# A nanobody against a surface of helix and loop

How do you hold on to a surface that is partly hydrocarbon and partly bare backbone? Our target, a Mu-like prophage FluMu N-terminal domain-containing protein from Azospirillum, poses that problem. Its site mixes aliphatic and aromatic side chains with glycines, where there is only main chain to grip, so a binder must cover nonpolar groups without leaving polar ones stranded.

Here is the target: MAKLRLLATVKVAKETTLRPGAVIEVKDPEDEQAASLVARGFARWVKPGDEAEGEALPLDRIIAAIGKLDPANAKHFKGGKPELKALGDVLGADITADQRDQAWAALQG

And here is the starting nanobody: QLQLVESGGGLVQAGGSMRLSCAASRNIRNYFVGWHRQAPGKQRELVAKILGYVPDYADSVKGRFTISRDNTKNTVYLQMNSLKVEDTAVYYCAAYRVMEPQWYWGQGTQVTVSS

The predicted pose of the binder on its target:
């Protein structure tokens, strides 16, 4: 089973649109739709173990997104950390826990 | 306990400027620190907040107000320029740390903008 990371917003079903940074599983690595997305620059193949490397977003953008969150909103912060979904909504892209943790650490003393 | 003390409020003519200060009793680096205001008959609203060096503003004050901090003094400032009568309110400093979810509030300082 191969994995594809999106580099653009892609409608994958009638009511399903995925954003940059989303990872989807592809049963057949020769799938023509997956190959087309890669060829058009809308996705890239992700090797096993490389899922922790998120989309290449500047850390400063992620830091700025944390600053836009509401600290008292439980959908924005859980367990003392910014929620990935809330950051994704601000950024318009999915990010990884490693990216969130790096940005969060940069804001803490 | 974290204590917050506001200063700098008062009376100012429309179009004028004023700087508010919020002095904290201890280090507030890991806190969201913000200014909220409440005009008579209205709900308290967030005006500006800062986490570390990253500010965020309400649309109604963007471009006119600037929030900043002095890490060596545990103090957060709100520079208010191009003041309007609509900015008249009691301004409160507030701090919130997500690791220990609790609000800390100052007593408030009155800002009155006359036409």
């Amino acid at each position: 089973m191969a994995k594809l990371r999106l580099l653009a917003t892609v409608k994958v079903a009638k009511e399903t649109t995925l954003r940059p940074g989303a990872v989807i599983e592809v049963k057949d690595p020769e799938d023509e739709q997956a190959a087309s997305l890669v060829a058009r620059g809308f996705a890239r193949w992700v090797k096993p173990g490389d899922e922790a490397e998120g989309e290449a977003l500047p850390l400063d953008r992620i830091i700025a997104a944390i600053g836009k969150l509401d600290p008292a909103n439980a959908k924005h912060f859980k367990g003392g950390k910014p929620e990935l979904k809330a950051l994704g909504d601000v950024l318009g892209a999915d990010i990884t826990a490693d990216q969130r943790d790096q940005a969060w650490a940069a804001l803490q003393g | 306990q974290l204590q917050l003390v506001e200063s700098g409020g008062g009376l100012v003519q429309a179009g004028g400027s004023m700087r508010l200060s919020c002095a904290a009793s201890r280090n507030i680096r890991n806190y969201f620190v913000g200014w909220h205001r409440q005009a008579p008959g209205k709900q308290r609203e967030l005006v500006a907040k800062i986490l570390g060096y990253v500010p965020d503003y309400a649309d109604s004050v963007k471009g006119r107000f600037t929030i900043s901090r002095d890490n060596t003094k545990n103090t957060v400032y709100l520079q208010m320029n191009s003041l309007k009568v609509e900015d008249t309110a009691v301004y409160y400093c507030a701090a919130y740390r997500v690791m220990e979810p609790q609000w800390y509030w100052g007593q408030g300082t009155q800002v009155t903008v006359s036409s």

All structures here are computed, and the effect of each change is inferred from how a prediction rates the interface, with nothing measured. Residues are numbered sequentially along each chain, without an antibody numbering scheme. Every change is in the binder and is made on the best design so far, which we call the parent.

## The face formed by CDR1 and CDR2

We begin with F32E, and predicted binding is greatly reduced. In the parent, Phe32 of CDR1 rests against the target's Pro71 and Phe77. With glutamate there, the binder has no reliable placement. A likely reason is that a carboxylate gives up water reluctantly, and these nonpolar rings offer little in return.

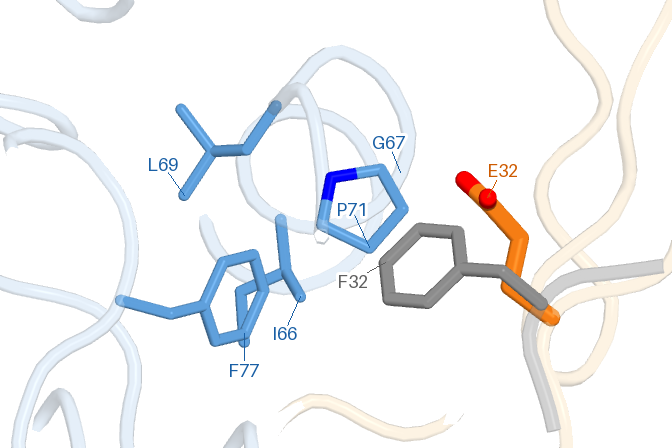
F32E is overlaid on the parent's pose near target Pro71 and Phe77, with the old side chain gray, the new one orange and target residues blue. Each close-up shows one of several predicted models, with close polar atoms joined by dashes; the text follows the consensus of the predictions, so the two can differ.

With G52Y+D56Y, computed binding goes down sharply. In the parent's CDR2, Gly52 just grazes target Leu107, while Asp56 lies against target Lys68. The variant cannot be placed with confidence. A tyrosine may crowd the first site, or losing an acid beside a lysine may hurt at the second.

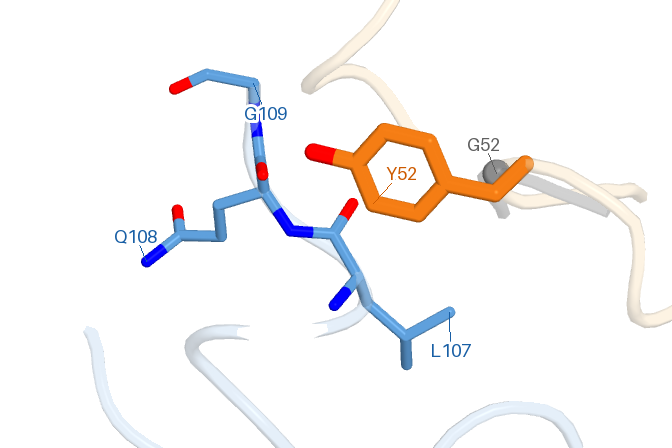
G52Y is shown on the parent's pose beside target Leu107, Gln108 and Gly109.

K49Y+M99L is computed to be highly unfavorable. The parent's Lys49, in CDR2, hydrogen-bonds to the backbone of target Gly67 and Leu69, and its Met99, in CDR3, covers target Gly80. No dependable complex emerges for the variant. Lysine's flexible arm and ammonium tip suit exposed carbonyls in a way tyrosine probably cannot copy, although the branched leucine may also fit poorly.

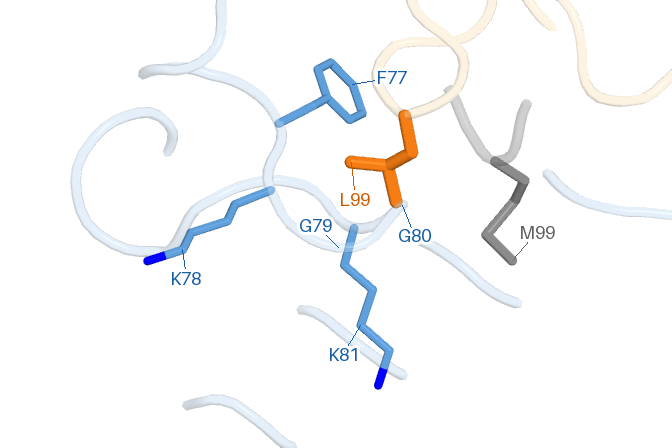
M99L is superimposed on the parent's pose along the target stretch from Phe77 to Lys81.

Now take Y31L+G52S: predicted binding is improved. Binder position 31, in CDR1, has no persistent contact with the target as either residue. Ser52, however, settles against target Leu107, which the glycine only brushed. A small side chain may fill a gap too tight for the earlier tyrosine, but we cannot separate its effect from that of Leu31. Both changes enter the parent.

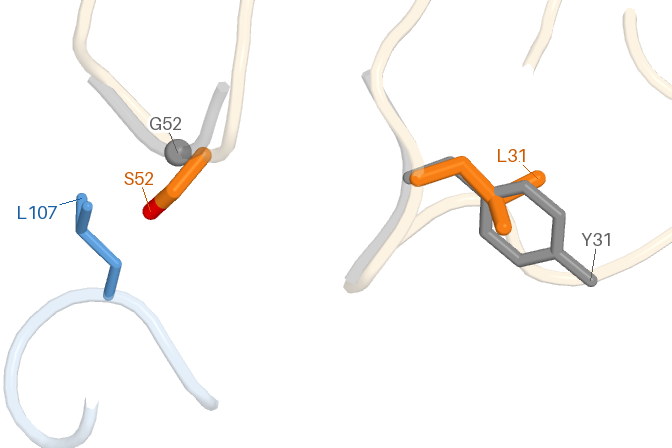
Y31L+G52S is shown with target Leu107.

For Y53M+W103I, the modelled interaction gets much weaker. The parent's Tyr53, in CDR2, spans target Ile63 and Leu107, both in helices, while Trp103 in CDR3 meets target Ala72. The variant's position is uncertain. Each change replaces a broad ring with a smaller, nonaromatic side chain, which plausibly covers these surfaces less well.

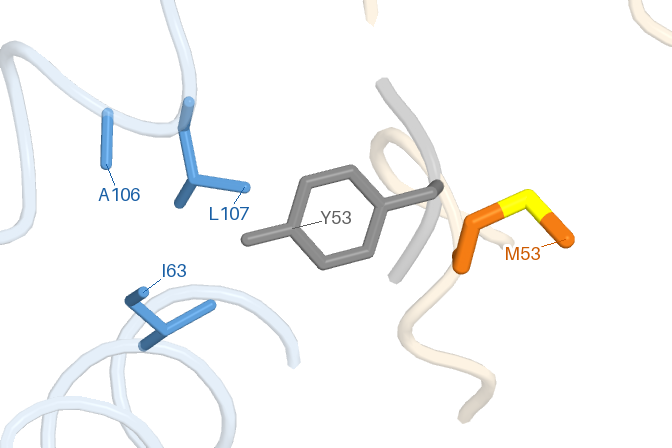
Y53M appears beside target Ile63, Ala106 and Leu107.

F32I+V54H is predicted to be very harmful. The binder loses the ring that met target Pro71 and Phe77. It also acquires a larger, polar histidine where Val54 of CDR2 skimmed target Ile63, Ala64, Gly67 and Leu107. Hydrophobicity alone may be insufficient at position 32, but with paired changes and no trustworthy structure, that remains a guess.

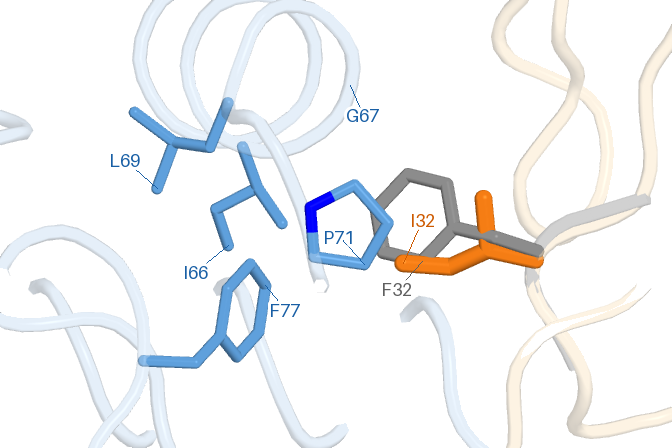
F32I is laid over the parent's pose near target Gly67, Pro71 and Phe77.

## The target's chain end and the loop around Pro71

With R29Y, computed binding goes up. Tyr29 in CDR1 lies against target Gly109, the end of the chain, just as the arginine did. The new contacts appear elsewhere: binder Asn30 hydrogen-bonds to the backbone of target Gln108, and binder Phe32 reaches target Gly67. Because this change comes alone, it earns the credit, perhaps by helping CDR1 seat more closely. We carry it forward.

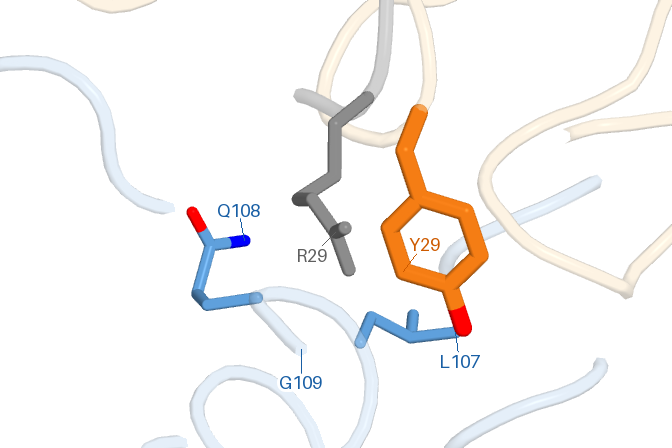
R29Y is shown next to target Leu107, Gln108 and Gly109.

Y96I+V98Y makes the modelled interaction far weaker. Both CDR3 positions keep their partners: 96 meets target Pro71 and Ala72, and 98 meets target Pro71, Phe77, Gly80 and Trp104. But binder Asn30 loses its hold on target Gln108, and binder Trp103 leaves target Ala72. Target Lys68 gains a salt bridge to binder Asp56, yet also finds the like charge of binder Lys62 nearby. Perhaps the reshaped CDR3 shifts the whole binder.

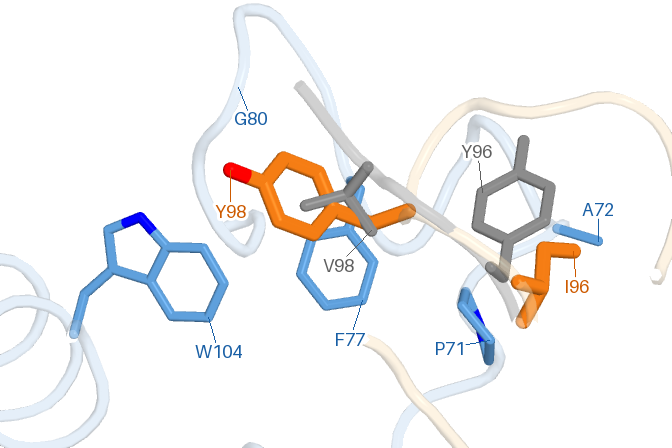
Y96I+V98Y faces target Pro71, Ala72, Phe77, Gly80 and Trp104.

At the same positions, Y96F+V98T is computed to be unfavorable. Binder Phe96 retains the tyrosine's contacts without its hydroxyl. Binder Thr98, close to valine in shape, gains a hydrogen bond to the backbone of target Gly80 but loses touch with target Trp104. The bond may not repay the lost nonpolar contact, though the missing hydroxyl at 96 could matter too.

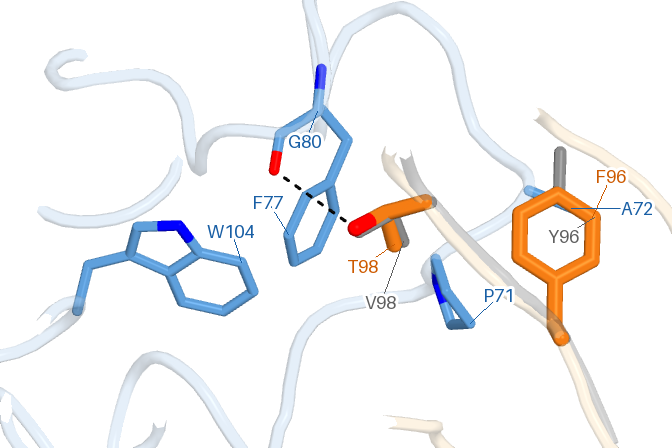
Y96F+V98T is drawn with target Pro71, Ala72, Phe77, Gly80 and Trp104.

Computed binding goes down steeply with F32W+Y53H. Binder Trp32 still meets target Pro71 and Phe77, but trades target Gly67 for Ile66. Binder His53 hardly reaches target Ile63 and Leu107, and binder Val98 parts from target Trp104. Aromatic rings are evidently not interchangeable in this model: the larger may prop the interface open, while the smaller, more polar one may cover too little.

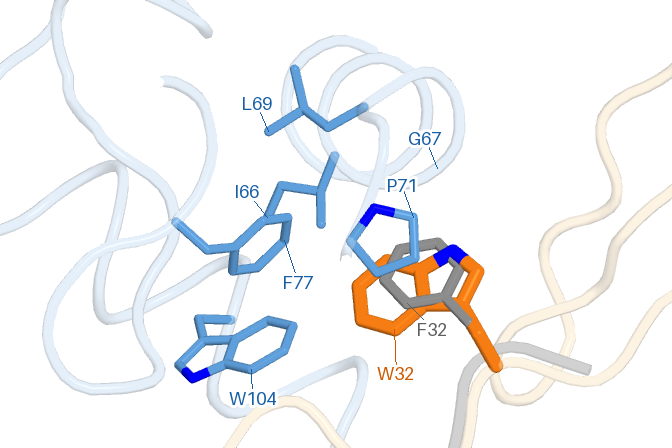
F32W sits among target Ile66, Gly67, Pro71, Phe77 and Trp104.

M99K+W103Y leaves predicted binding essentially unchanged. In CDR3, Lys99 only brushes target Gly80, where methionine made fuller contact, and Tyr103 takes over the contact with target Ala72. Both positions seem tolerant of these residues, unless their effects cancel. We keep the existing parent.

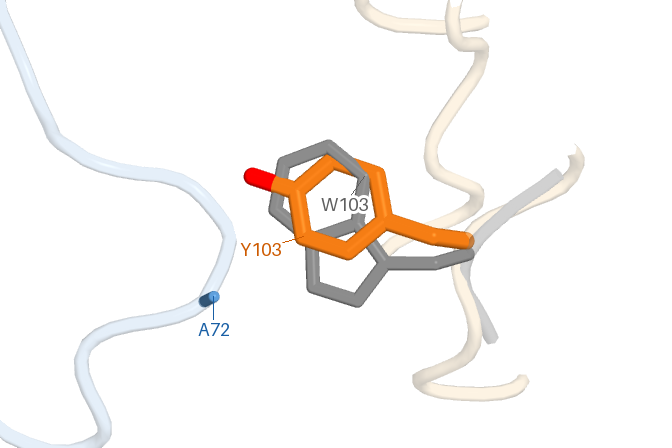
W103Y is shown beside target Ala72.

With N30L+V98N, predicted binding is strongly reduced. The parent's Asn30 hydrogen-bonds to the backbone of target Gln108, and a leucine side chain cannot make such a bond. Meanwhile, binder Asn98 would bring an amide among the rings of target Pro71, Phe77 and Trp104. Either mismatch could explain why no convincing complex forms.

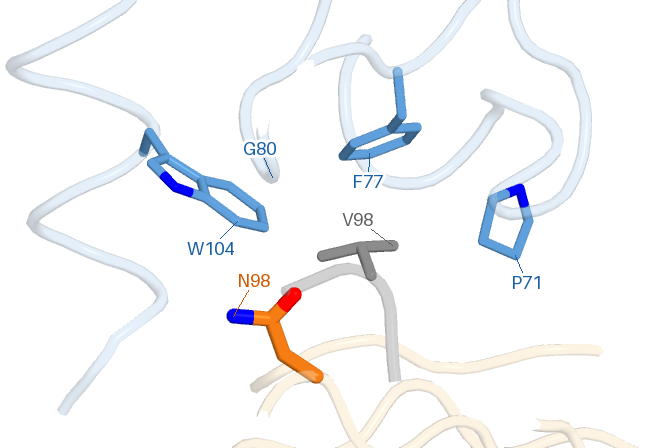
V98N is overlaid on the parent's pose among target Pro71, Phe77, Gly80 and Trp104.

## The target helix beneath CDR2

F32G+V54E is computed to be severely unfavorable. Glycine strips away the binder's ring beside target Gly67, Pro71 and Phe77, while glutamate would bring charge toward target Ile63, Ala64 and Leu107. The variant has no reliable arrangement to inspect, but a cavity and a poorly hydrated acid are both plausible costs.

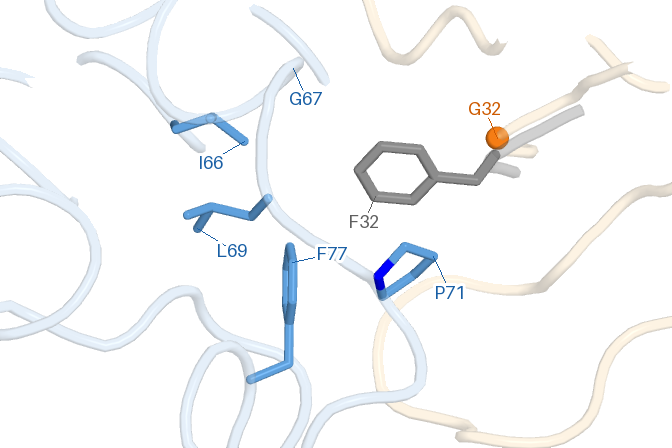
F32G is placed on the parent's pose near target Gly67, Pro71 and Phe77.

The modelled interaction gets much weaker with V54F+D56L. The parent's Val54 lightly touches the target helix, so you might expect room for more. Yet this more hydrophobic variant cannot be docked confidently. Phenylalanine may be too large, or leucine may be a poor substitute for the acid beside target Lys68.

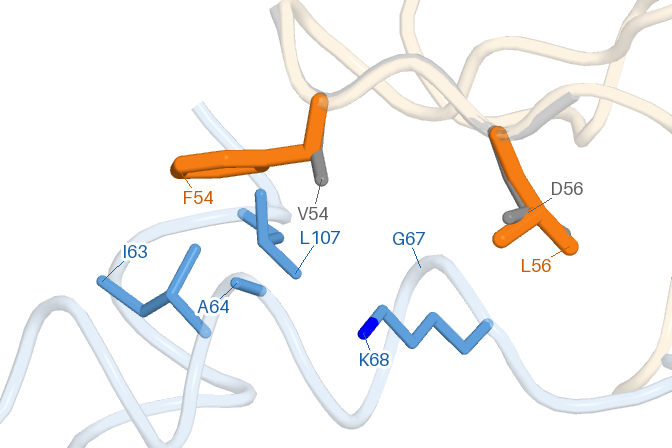
V54F+D56L is superimposed on the parent's pose by target Ile63, Ala64, Gly67, Lys68 and Leu107.

## The edges of the site

R97S+W103Y is predicted to be helpful. In CDR3, position 97 makes no lasting target contact before or after, and Tyr103 meets target Ala72 as tryptophan did. Over in CDR1, Asn30 moves its hydrogen bond from the backbone of target Gln108 to that of Gly109. Since W103Y appeared earlier in a neutral pair, Ser97 may contribute indirectly, but the contacts do not settle this. Both changes join the parent.

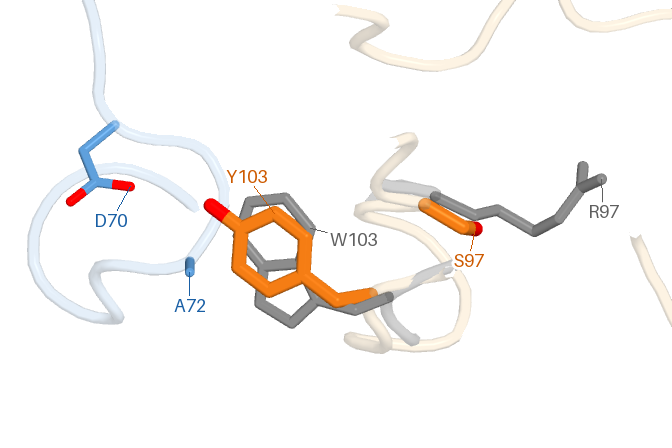
R97S+W103Y appears with target Asp70 and Ala72.

With Y29N+K49F, computed binding goes down a long way. The parent's Tyr29 covers target Gln108 and Gly109, and its Lys49 bonds to the backbone of target Gly67 and Leu69. Asparagine offers less surface, and phenylalanine's side chain has no hydrogen-bond donor. Either loss might account for the variant's uncertain placement.

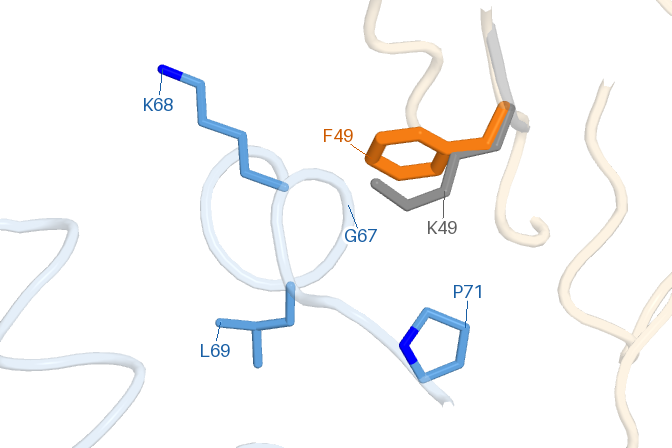
K49F is laid onto the parent's pose beside target Gly67, Lys68, Leu69 and Pro71.

Predicted binding is reduced by Y29F+N30D. Binder Phe29 stays on target Gly109 but loses Gln108, and binder Asp30 no longer holds the target at all steadily. Asparagine's amide can donate a hydrogen bond to a backbone oxygen, whereas aspartate would tend to repel one. That is a reasonable explanation, though the tyrosine hydroxyl disappears at the same time.

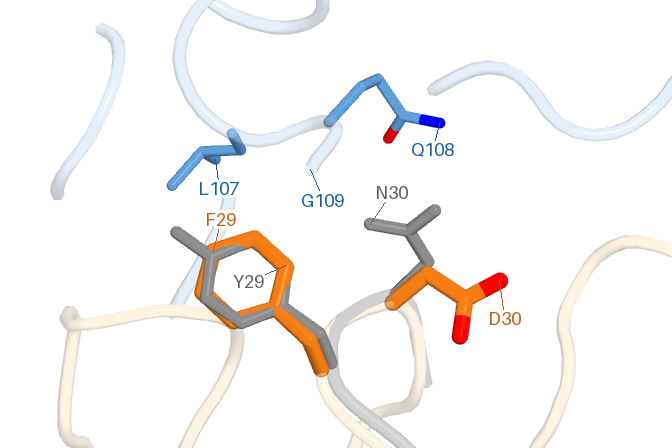
Y29F+N30D is drawn beside target Leu107, Gln108 and Gly109.

Y29R+E100L is predicted to be harmful. The restored binder Arg29 touches target Gly109 but gives up Gln108, while position 100 in CDR3 has no regular target partner in either form. This agrees with the earlier preference for tyrosine over arginine, although Leu100 could also contribute.

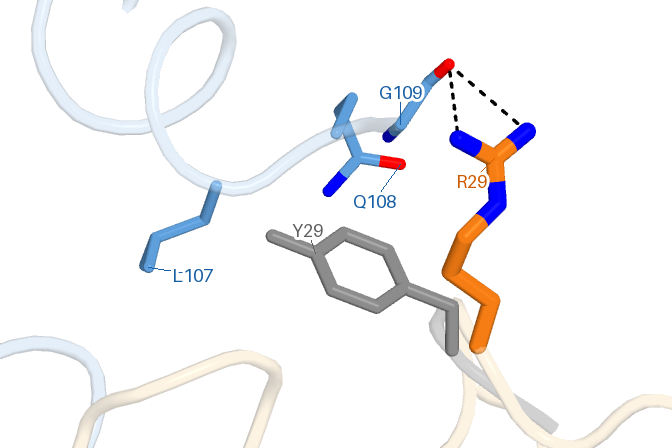
Y29R is shown with target Leu107, Gln108 and Gly109.

With I28T+M99K, the modelled interaction gets stronger. Position 28 in CDR1 makes no sustained target contact either way, and binder Lys99 touches target Gly80 more lightly than methionine did, so the contacts do not explain the gain. Both changes make the binder more polar, and both are kept.

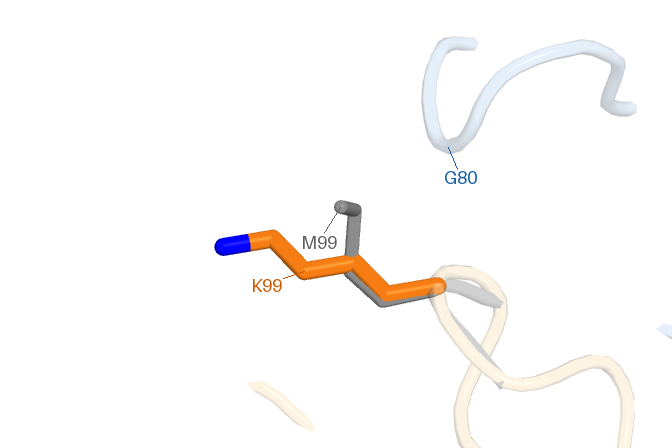
M99K appears next to target Gly80.

## The interface as a whole

That design is the best overall. It carries I28T+R29Y+Y31L+G52S+R97S+M99K+W103Y, its interface is modelled with confidence, and its predicted binding is greatly improved over the start.

Its sequence is: QLQLVESGGGLVQAGGSMRLSCAASRNTYNLFVGWHRQAPGKQRELVAKILSYVPDYADSVKGRFTISRDNTKNTVYLQMNSLKVEDTAVYYCAAYSVKEPQYYWGQGTQVTVSS

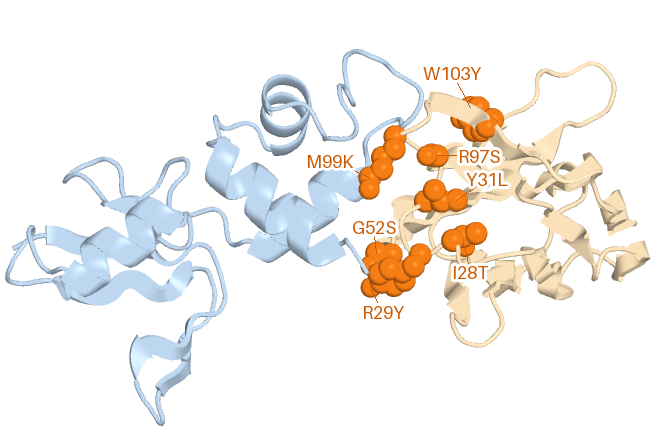
The final complex shows the target in pale blue and the binder in pale orange, with side chains that differ from the start as orange spheres.

So what does this target want? The predictions favor closely fitted nonpolar surfaces around target Pro71, supplied by binder Phe32, Tyr96 and Val98. Along the target helices, they favor binder Leu51 against Trp104, a small Ser52 against Leu107, and a broad Tyr53 across Ile63 and Leu107. Target Ala72 accepts either tyrosine or tryptophan at binder position 103.

Where the target offers backbone, the favored designs supply hydrogen-bond donors: binder Lys49 for target Gly67 and Leu69, and binder Asn30 for the chain end, with Tyr29 lying alongside. Binder Asp56 answers target Lys68 with a salt bridge.

The predictions argue against an acid at binder position 32. More tentatively, since those changes came in pairs, they argue against resizing that ring, adding bulk at 52, 54 or 98, making 98 polar, or removing the donors at 30 and 49. They favor preserving the central contacts and adjusting the residues around them.